Substitutions in an antibody Fv against fluoroacetyl-CoA thioesterase

The antibody Fv covered a face of the Actinomycetes fluoroacetyl-CoA thioesterase made of exposed β-strands, with a helix on one side and an acidic loop on the other. All structures and effects on binding described here were computed rather than measured, and may be mistaken.

Target sequence: MKVQPGLSAEFRVEVGATDTAVAVGSGDVAVLATPRVVALAEHATVLALRGRLSSAQTSVGIEVSVRHRRPSPPGTVLTVAARLAEVDGPRLAFRVVVHDGDLPVADGTIRRTIVDRASFLARAGER

Starting Fv: VH: EVQLVQSGAEVKKPGESLKISCKGSGYKFSASHIGWVRQMPGKGLEWMGMINISWSIEYYSEKFKVQVTISADKSISTAYLQWSSLKASDTAMYYCARSDGRKHFAYDYWGQGTLVTVSS VL: DIVMTQTPLSLSVTPGQPASISCRSSQSVVGIQGYTELHWYLQKPGQSPQLLIYEASNRFSGVPDRFSGSGSGTDFTLKISRVEAEDVGVYYCMQSKYTYSTFGQGTKVEIK

Predicted complex (target, then binder):
Amino acid sequence: MKVQPGLSAEFRVEVGATDTAVAVGSGDVAVLATPRVVALAEHATVLALRGRLSSAQTSVGIEVSVRHRRPSPPGTVLTVAARLAEVDGPRLAFRVVVHDGDLPVADGTIRRTIVDRASFLARAGER
Amino acid sequence: EVQLVQSGAEVKKPGESLKISCKGSGYKFSASHIGWVRQMPGKGLEWMGMINISWSIEYYSEKFKVQVTISADKSISTAYLQWSSLKASDTAMYYCARSDGRKHFAYDYWGQGTLVTVSS
Amino acid sequence: DIVMTQTPLSLSVTPGQPASISCRSSQSVVGIQGYTELHWYLQKPGQSPQLLIYEASNRFSGVPDRFSGSGSGTDFTLKISRVEAEDVGVYYCMQSKYTYSTFGQGTKVEIK
Repeated sequence: MKVQPGLSAEFRVEVGATDTAVAVGSGDVAVLATPRVVALAEHATVLALRGRLSSAQTSVGIEVSVRHRRPSPPGTVLTVAARLAEVDGPRLAFRVVVHDGDLPVADGTIRRTIVDRASFLARAGER
Repeated sequence: EVQLVQSGAEVKKPGESLKISCKGSGYKFSASHIGWVRQMPGKGLEWMGMINISWSIEYYSEKFKVQVTISADKSISTAYLQWSSLKASDTAMYYCARSDGRKHFAYDYWGQGTLVTVSS
Repeated sequence: DIVMTQTPLSLSVTPGQPASISCRSSQSVVGIQGYTELHWYLQKPGQSPQLLIYEASNRFSGVPDRFSGSGSGTDFTLKISRVEAEDVGVYYCMQSKYTYSTFGQGTKVEIK
């Protein structure tokens, strides 16, 4: 399996009432919560890697730097995309974007690392 | 009103490069996706890939990802499909089509097609 | 990749009679938040393809109401309630899950 710059994925999502800051406890207004933006962007990075890792491997998120630029009330339809920009051994840097049509909603960088699944889970269970 | 106008038919030899174009008008080109679809003589439609114009992100079918390059120039509302080295098996009709990713990913408007013939 | 399989590959229909075309995907074409990424196109002889149905059941603007789409998950159907001469051509289903698309093989519809 090859993991190389340019791997990408894109999907759309409608903002629901359960995705709001007030619903998730990250604020007191009924617009899309920043933690939900991060979750959507991270999901796009997972999709960009689909079919590229062996069954013994997985990837885990290690850093998120996302700017949330525009509020999105429930009913807003967003597009979410990720592109693998850099590969340094097991370390992966993704460029991520979230748009409402051509209006920017969020963008940033998400870093993931490729790990051996069994080893990672064993280490996570320590202490 | 919405139109996609493709460049004219091409007759080429194996090994030559080629870049064909798809110009959009009657809508906000920068807010759309442009897909490329191949139809070999007497055959069905094959999705080659697409570009999200707003972000300049390209998506390729595995079959075509090393064979062609998809690009766009927003300043002239034009998307491109390019080969660095044509093969006889590239002889086909090539369509561009747009989608509004905000509503759905269906291709709602199509270009007229560009016939590419590659022969010795 | 998601494989799209159409049946039948060819139909010969008496004018005014109904037609039905099946499209089956190798895996679900339902994306994030339940959008069904399945679309139908018609390519008339000598023409570019045109959109008929998007997201399984929505008629595109200007498409006659004799065309209808249905189905869910992996099994989808396009129906033409009364076939007319201008409906001749090849019908394609297409999935667009996560923007990567695949067409079915096509179903050629002819008039008897």

Binder residues are labelled heavy or light and numbered sequentially along each chain, not by an antibody scheme. Each round changed the best design so far and was compared with it.

Round 1. Heavy Asn52Gln lengthened a CDR-H2 side chain that hydrogen-bonded to target Glu10, on a strand. The substitution was predicted to be harmful and was dropped. No reliable pose emerged, so it is only an inference that the extra methylene pushed the amide out of place.

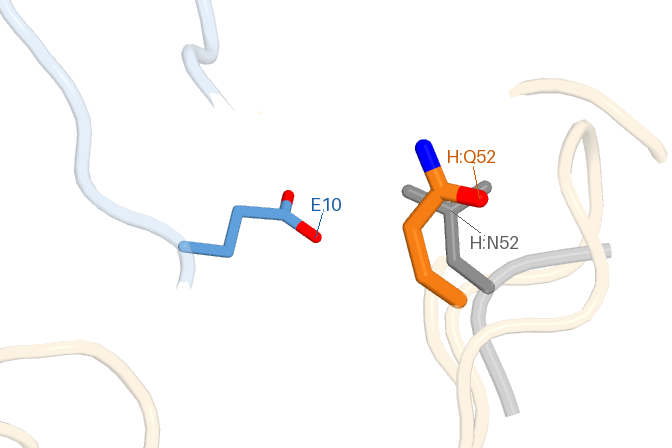
Heavy Asn52Gln beside target Glu10, with the old side chain gray, the new one orange and the target blue. Here and below, any dashes link polar atoms that lie close in one sampled model; a bond that most other predictions lack is treated as absent in the text.

Round 2. Light Gln33His altered a CDR-L1 residue that lay against target Val13 and Glu14 and hydrogen-bonded to the latter's backbone. The variant was expected to be a weaker binder, so glutamine stayed. The complex could not be modelled with confidence; a shorter, stiffer imidazole may have been unable to reach that backbone.

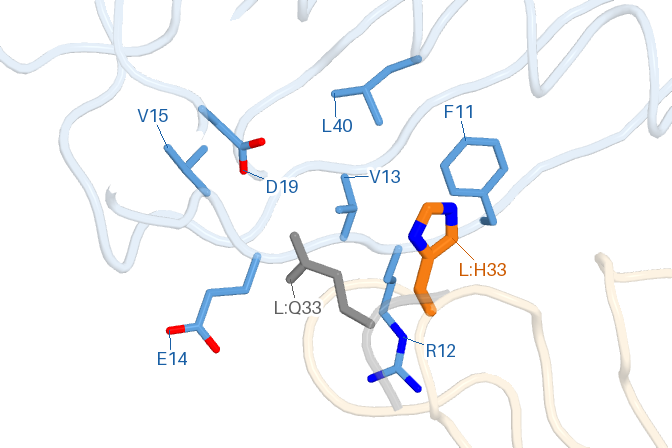
Light Gln33His with target Val13, Glu14 and their neighbours.

Round 3. Light Ile32Tyr, also in CDR-L1, replaced a side chain touching target Phe11 and His43. The modelled interface improved, and tyrosine was carried forward. It kept both contacts and added target Val13 and Leu40, probably filling the largely hydrophobic patch between strand and helix more completely. The gain came despite the loss of a salt bridge from light Glu37 to target Arg12.

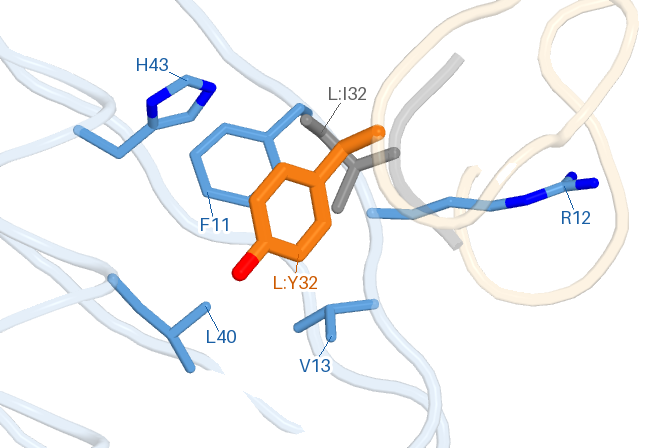
Light Ile32Tyr among target Phe11, Val13, Leu40 and His43.

Round 4. Light Glu55Ile removed a CDR-L2 carboxylate that formed a salt bridge with target Arg12. It was predicted to be harmless, but brought no gain and was not kept. Isoleucine made no lasting contact. New hydrogen bonds, from the heavy His104 backbone to target Arg12 and from light Tyr35 to target Glu14, may have compensated.

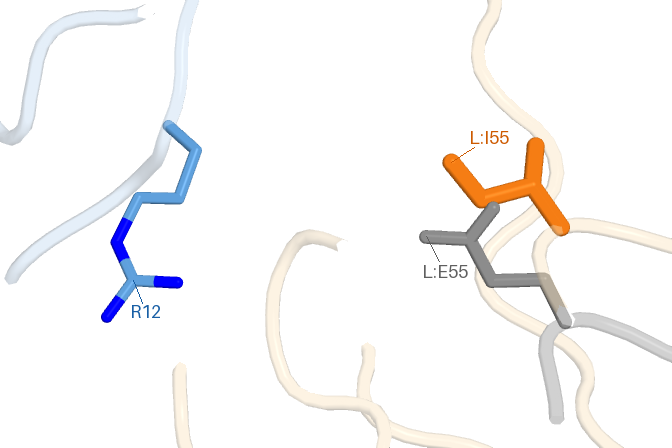
Light Glu55Ile beside target Arg12.

Round 5. Light Lys97Leu changed a CDR-L3 residue that had no persistent contact with the target. The result was expected to be a stronger binder and became the best design so far. Leucine made no lasting contact either, while light Tyr98 gained contact with target Phe11 and heavy Phe105 lost contact with target Arg12. These shifts do not clearly explain the gain, though an effect on loop shape is possible.

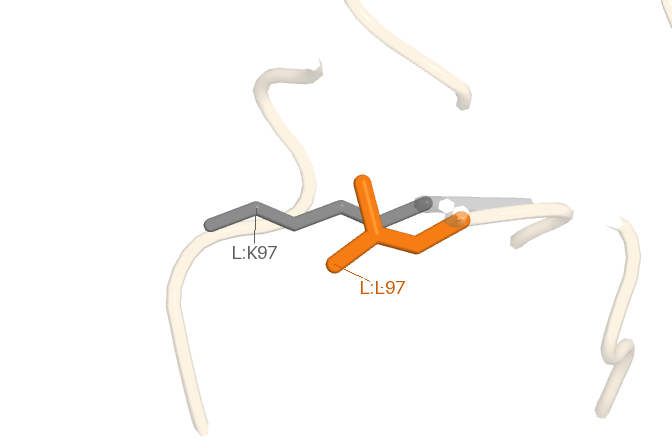
Light Lys97Leu, with no target residue near enough to be drawn.

Round 6. Light Tyr100Ala truncated a CDR-L3 residue that hydrogen-bonded to the backbone of target Ser8 and rested against target Arg50. The modelled interface held about level, and tyrosine was retained. Alanine only grazed Arg50, and heavy Glu62 lost its salt bridge to target Arg52, suggesting that this edge of the site contributed little.

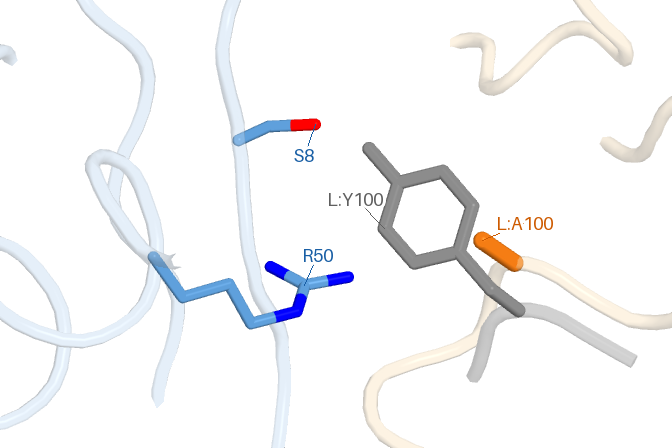
Light Tyr100Ala with target Ser8 and Arg50.

Round 7. Heavy Arg102Leu, in CDR-H3, replaced an arginine that formed a salt bridge with target Asp100 and lay against target Gly101. The modelled interface deteriorated, and the substitution was discarded. Leucine still met Gly101 and reached target Val77, while heavy Ser54 lost contact with target Asp102. Nonpolar packing apparently could not replace a positive charge beside this acidic loop.

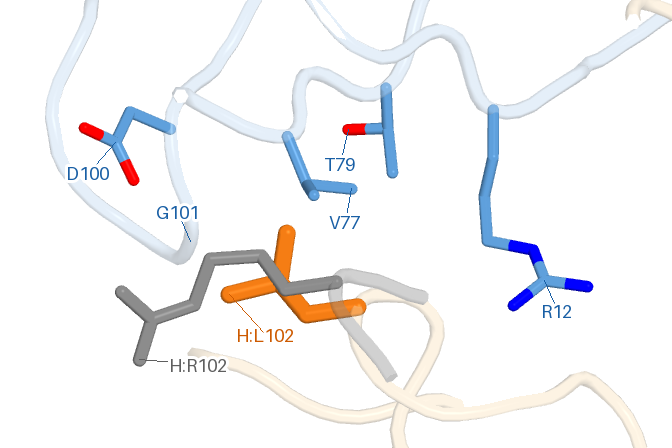
Heavy Arg102Leu near target Val77, Asp100 and Gly101.

Round 8. Heavy Tyr59Leu exchanged a CDR-H2 ring that lay along target Ser8, Ala9 and Glu10 and hydrogen-bonded to that glutamate. The change was predicted to be harmless, with no advantage, and was set aside. Leucine only brushed Ser8. A new backbone-to-backbone hydrogen bond between light Tyr98 and target Glu10, with renewed packing of heavy Phe105 against target Arg12, may have offset the loss.

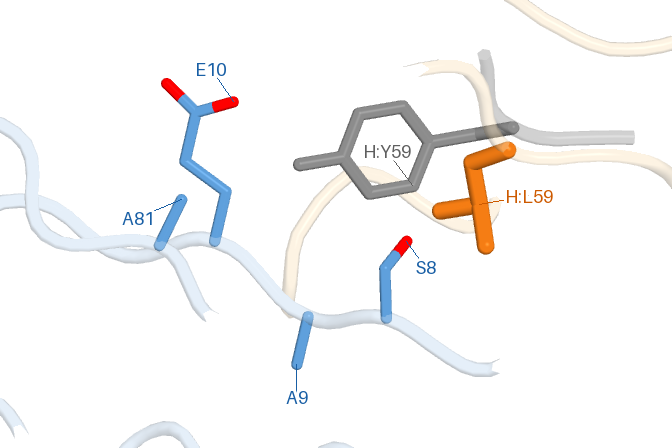
Heavy Tyr59Leu with target Ser8, Ala9, Glu10 and Ala81.

Round 9. Light Tyr32Ala removed the ring contacting target Phe11, Val13, Leu40 and His43. A much weaker binder was expected, so tyrosine remained. Alanine kept just a faint contact with His43, and neighbouring light Gln33 lost its hydrogen bond to the target Glu14 backbone. The order of tyrosine over isoleucine over alanine suggests that covering this patch mattered.

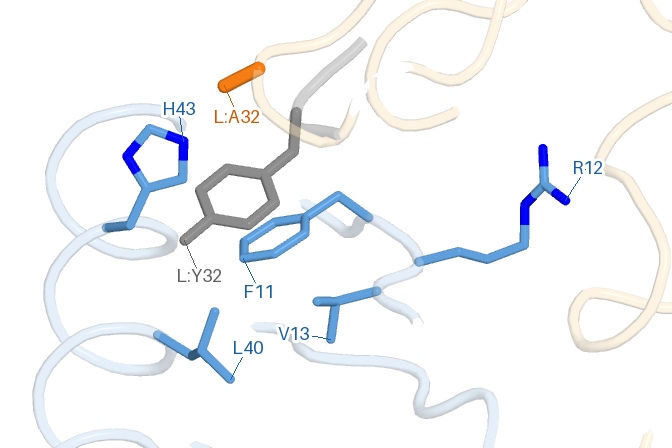
Light Tyr32Ala among target Phe11, Val13, Leu40 and His43.

Round 10. Heavy Asn52Asp put a carboxylate in place of the amide that hydrogen-bonded to target Glu10. This was predicted to be very harmful and was rejected. There was no trustworthy pose to inspect, but aspartate lacks the amide's hydrogen-bond donor and would probably repel Glu10. Taken with the glutamine result, this suggests a need for both a donor and the appropriate length.

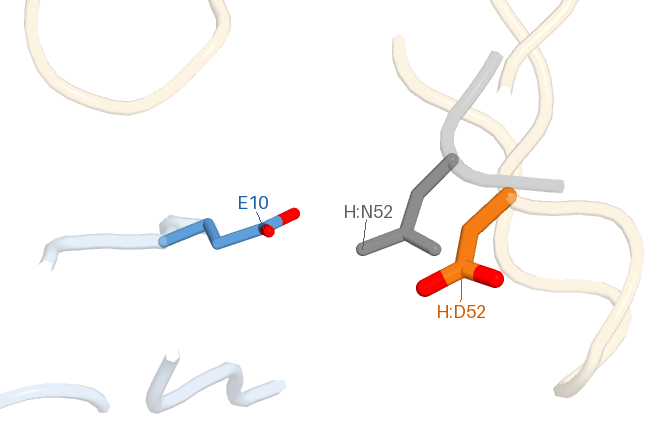
Heavy Asn52Asp beside target Glu10.

Round 11. Heavy Trp55Ser shrank a CDR-H2 residue that, in the best design so far, leaned on target Arg95 and Val97. The substitution was predicted to be helpful and was adopted. Serine scarcely reached target Val97 and His99, but heavy Ser30 now met target Asp102, heavy Ser54 hydrogen-bonded to the target Gly101 backbone, and light Tyr98 formed a backbone hydrogen bond with target Glu10. The bulky indole may have kept nearby loops from settling onto the surface.

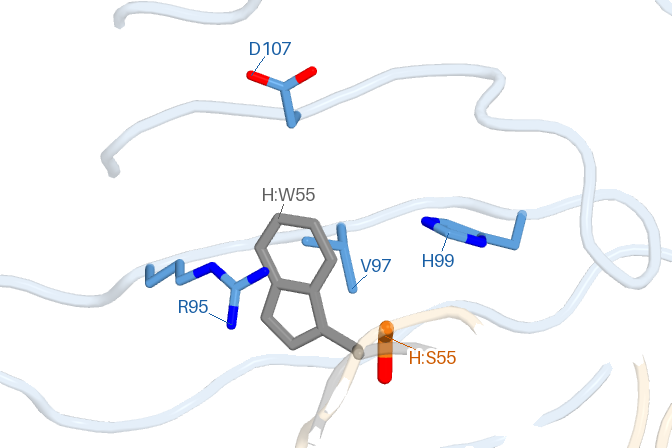
Heavy Trp55Ser with target Arg95, Val97, His99 and Asp107.

Round 12. Heavy Ser54Thr added a methyl group to a CDR-H2 residue that touched target Asp102 and hydrogen-bonded to target His99 and the Gly101 backbone. Predicted binding was about unchanged, and serine stayed. Threonine sat against His99 and Asp102 without either hydrogen bond, perhaps trading polar contact for packing of similar value.

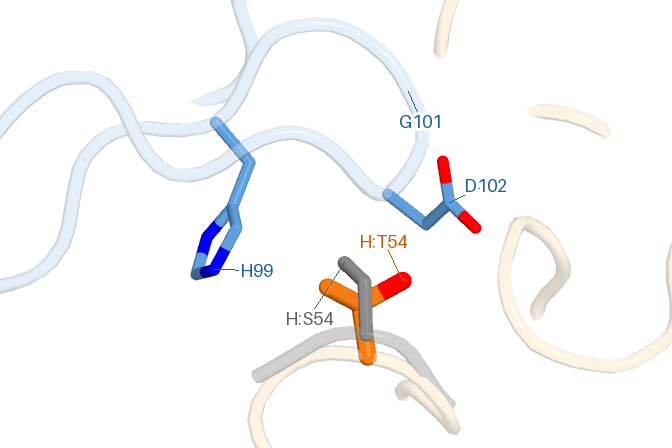
Heavy Ser54Thr near target His99, Gly101 and Asp102.

Round 13. Heavy Lys28Ser took away a CDR-H1 charge paired with target Asp102. The modelled interface neither improved nor deteriorated appreciably, so lysine was kept. Serine made only marginal contact with Asp102, and heavy Ser30 lost its packing there. The salt bridge may have been worth little, as is common for ion pairs exposed to water.

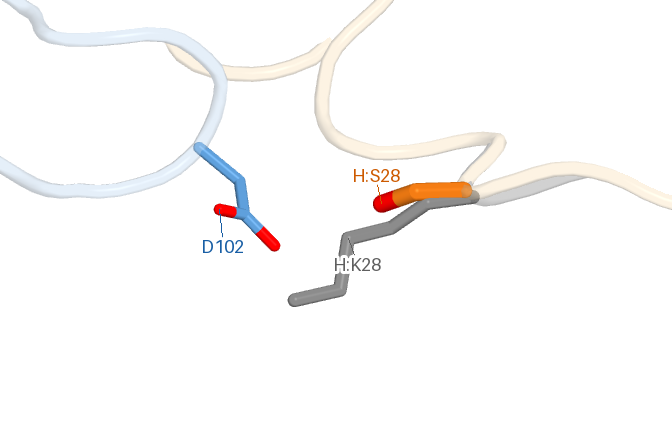
Heavy Lys28Ser beside target Asp102.

Round 14. Light Thr99Gly removed a CDR-L3 side chain that rested on target Glu10. The modelled interface improved, making this the best design so far. Glycine hardly contacted Glu10, but light Tyr98 regained target Phe11 and heavy Arg102 packed against target Asp100, although heavy Ser54 lost a hydrogen bond to target His99. Glycine's small size or backbone freedom may have let the loop seat better.

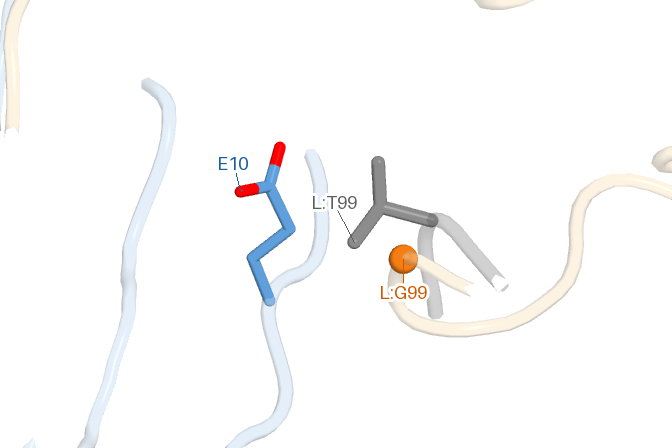
Light Thr99Gly beside target Glu10.

Round 15. Light Glu55Asp shortened the CDR-L2 side chain paired with target Arg12. The variant was expected to bind about equally well and was not carried forward. Aspartate preserved the salt bridge. Since isoleucine had also been tolerated, neither length nor charge seemed decisive here.

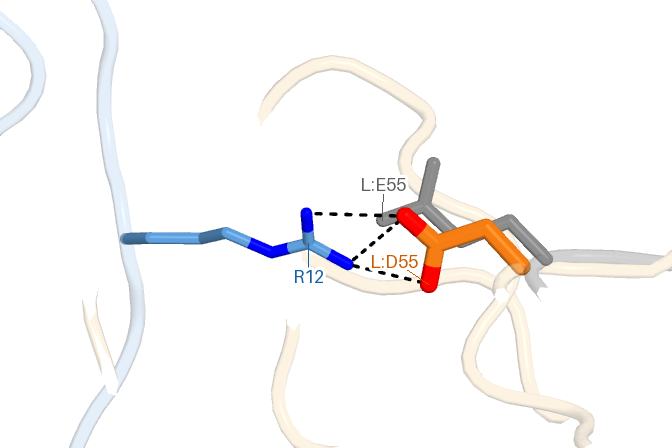
Light Glu55Asp beside target Arg12.

The best design overall came from round 14 and carried heavy Trp55Ser + light Ile32Tyr + light Lys97Leu + light Thr99Gly. Its interface was modelled with confidence, and it was expected to be a far stronger binder than the start.

Final Fv: VH: EVQLVQSGAEVKKPGESLKISCKGSGYKFSASHIGWVRQMPGKGLEWMGMINISSSIEYYSEKFKVQVTISADKSISTAYLQWSSLKASDTAMYYCARSDGRKHFAYDYWGQGTLVTVSS VL: DIVMTQTPLSLSVTPGQPASISCRSSQSVVGYQGYTELHWYLQKPGQSPQLLIYEASNRFSGVPDRFSGSGSGTDFTLKISRVEAEDVGVYYCMQSLYGYSTFGQGTKVEIK

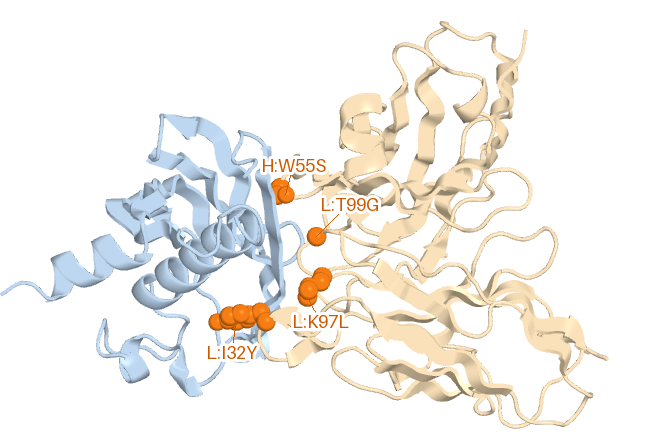
The whole final complex, with the target pale blue, the binder pale orange and the side chains that differ from the start as orange spheres.

Against this target, the predictions favor a large aromatic side chain at light 32, spanning target Phe11, Val13, Leu40 and His43, with glutamine at light 33 to reach the target Glu14 backbone. They also favor asparagine at heavy 52 as a short, neutral donor to target Glu10, and arginine at heavy 102 opposite target Asp100. Around these anchors they prefer small residues, serine at heavy 55 and glycine at light 99, and leucine over lysine at light 97 for reasons that remain unclear.

Heavy 28, 54 and 59 and light 55 and 100 tolerated the substitutions tried one at a time, so a visible contact was not always an important one. The predictions argue against an acid or a longer amide at heavy 52, a small side chain at light 32, histidine at light 33, a bulky indole at heavy 55, and exchanging the charge at heavy 102 for nonpolar packing.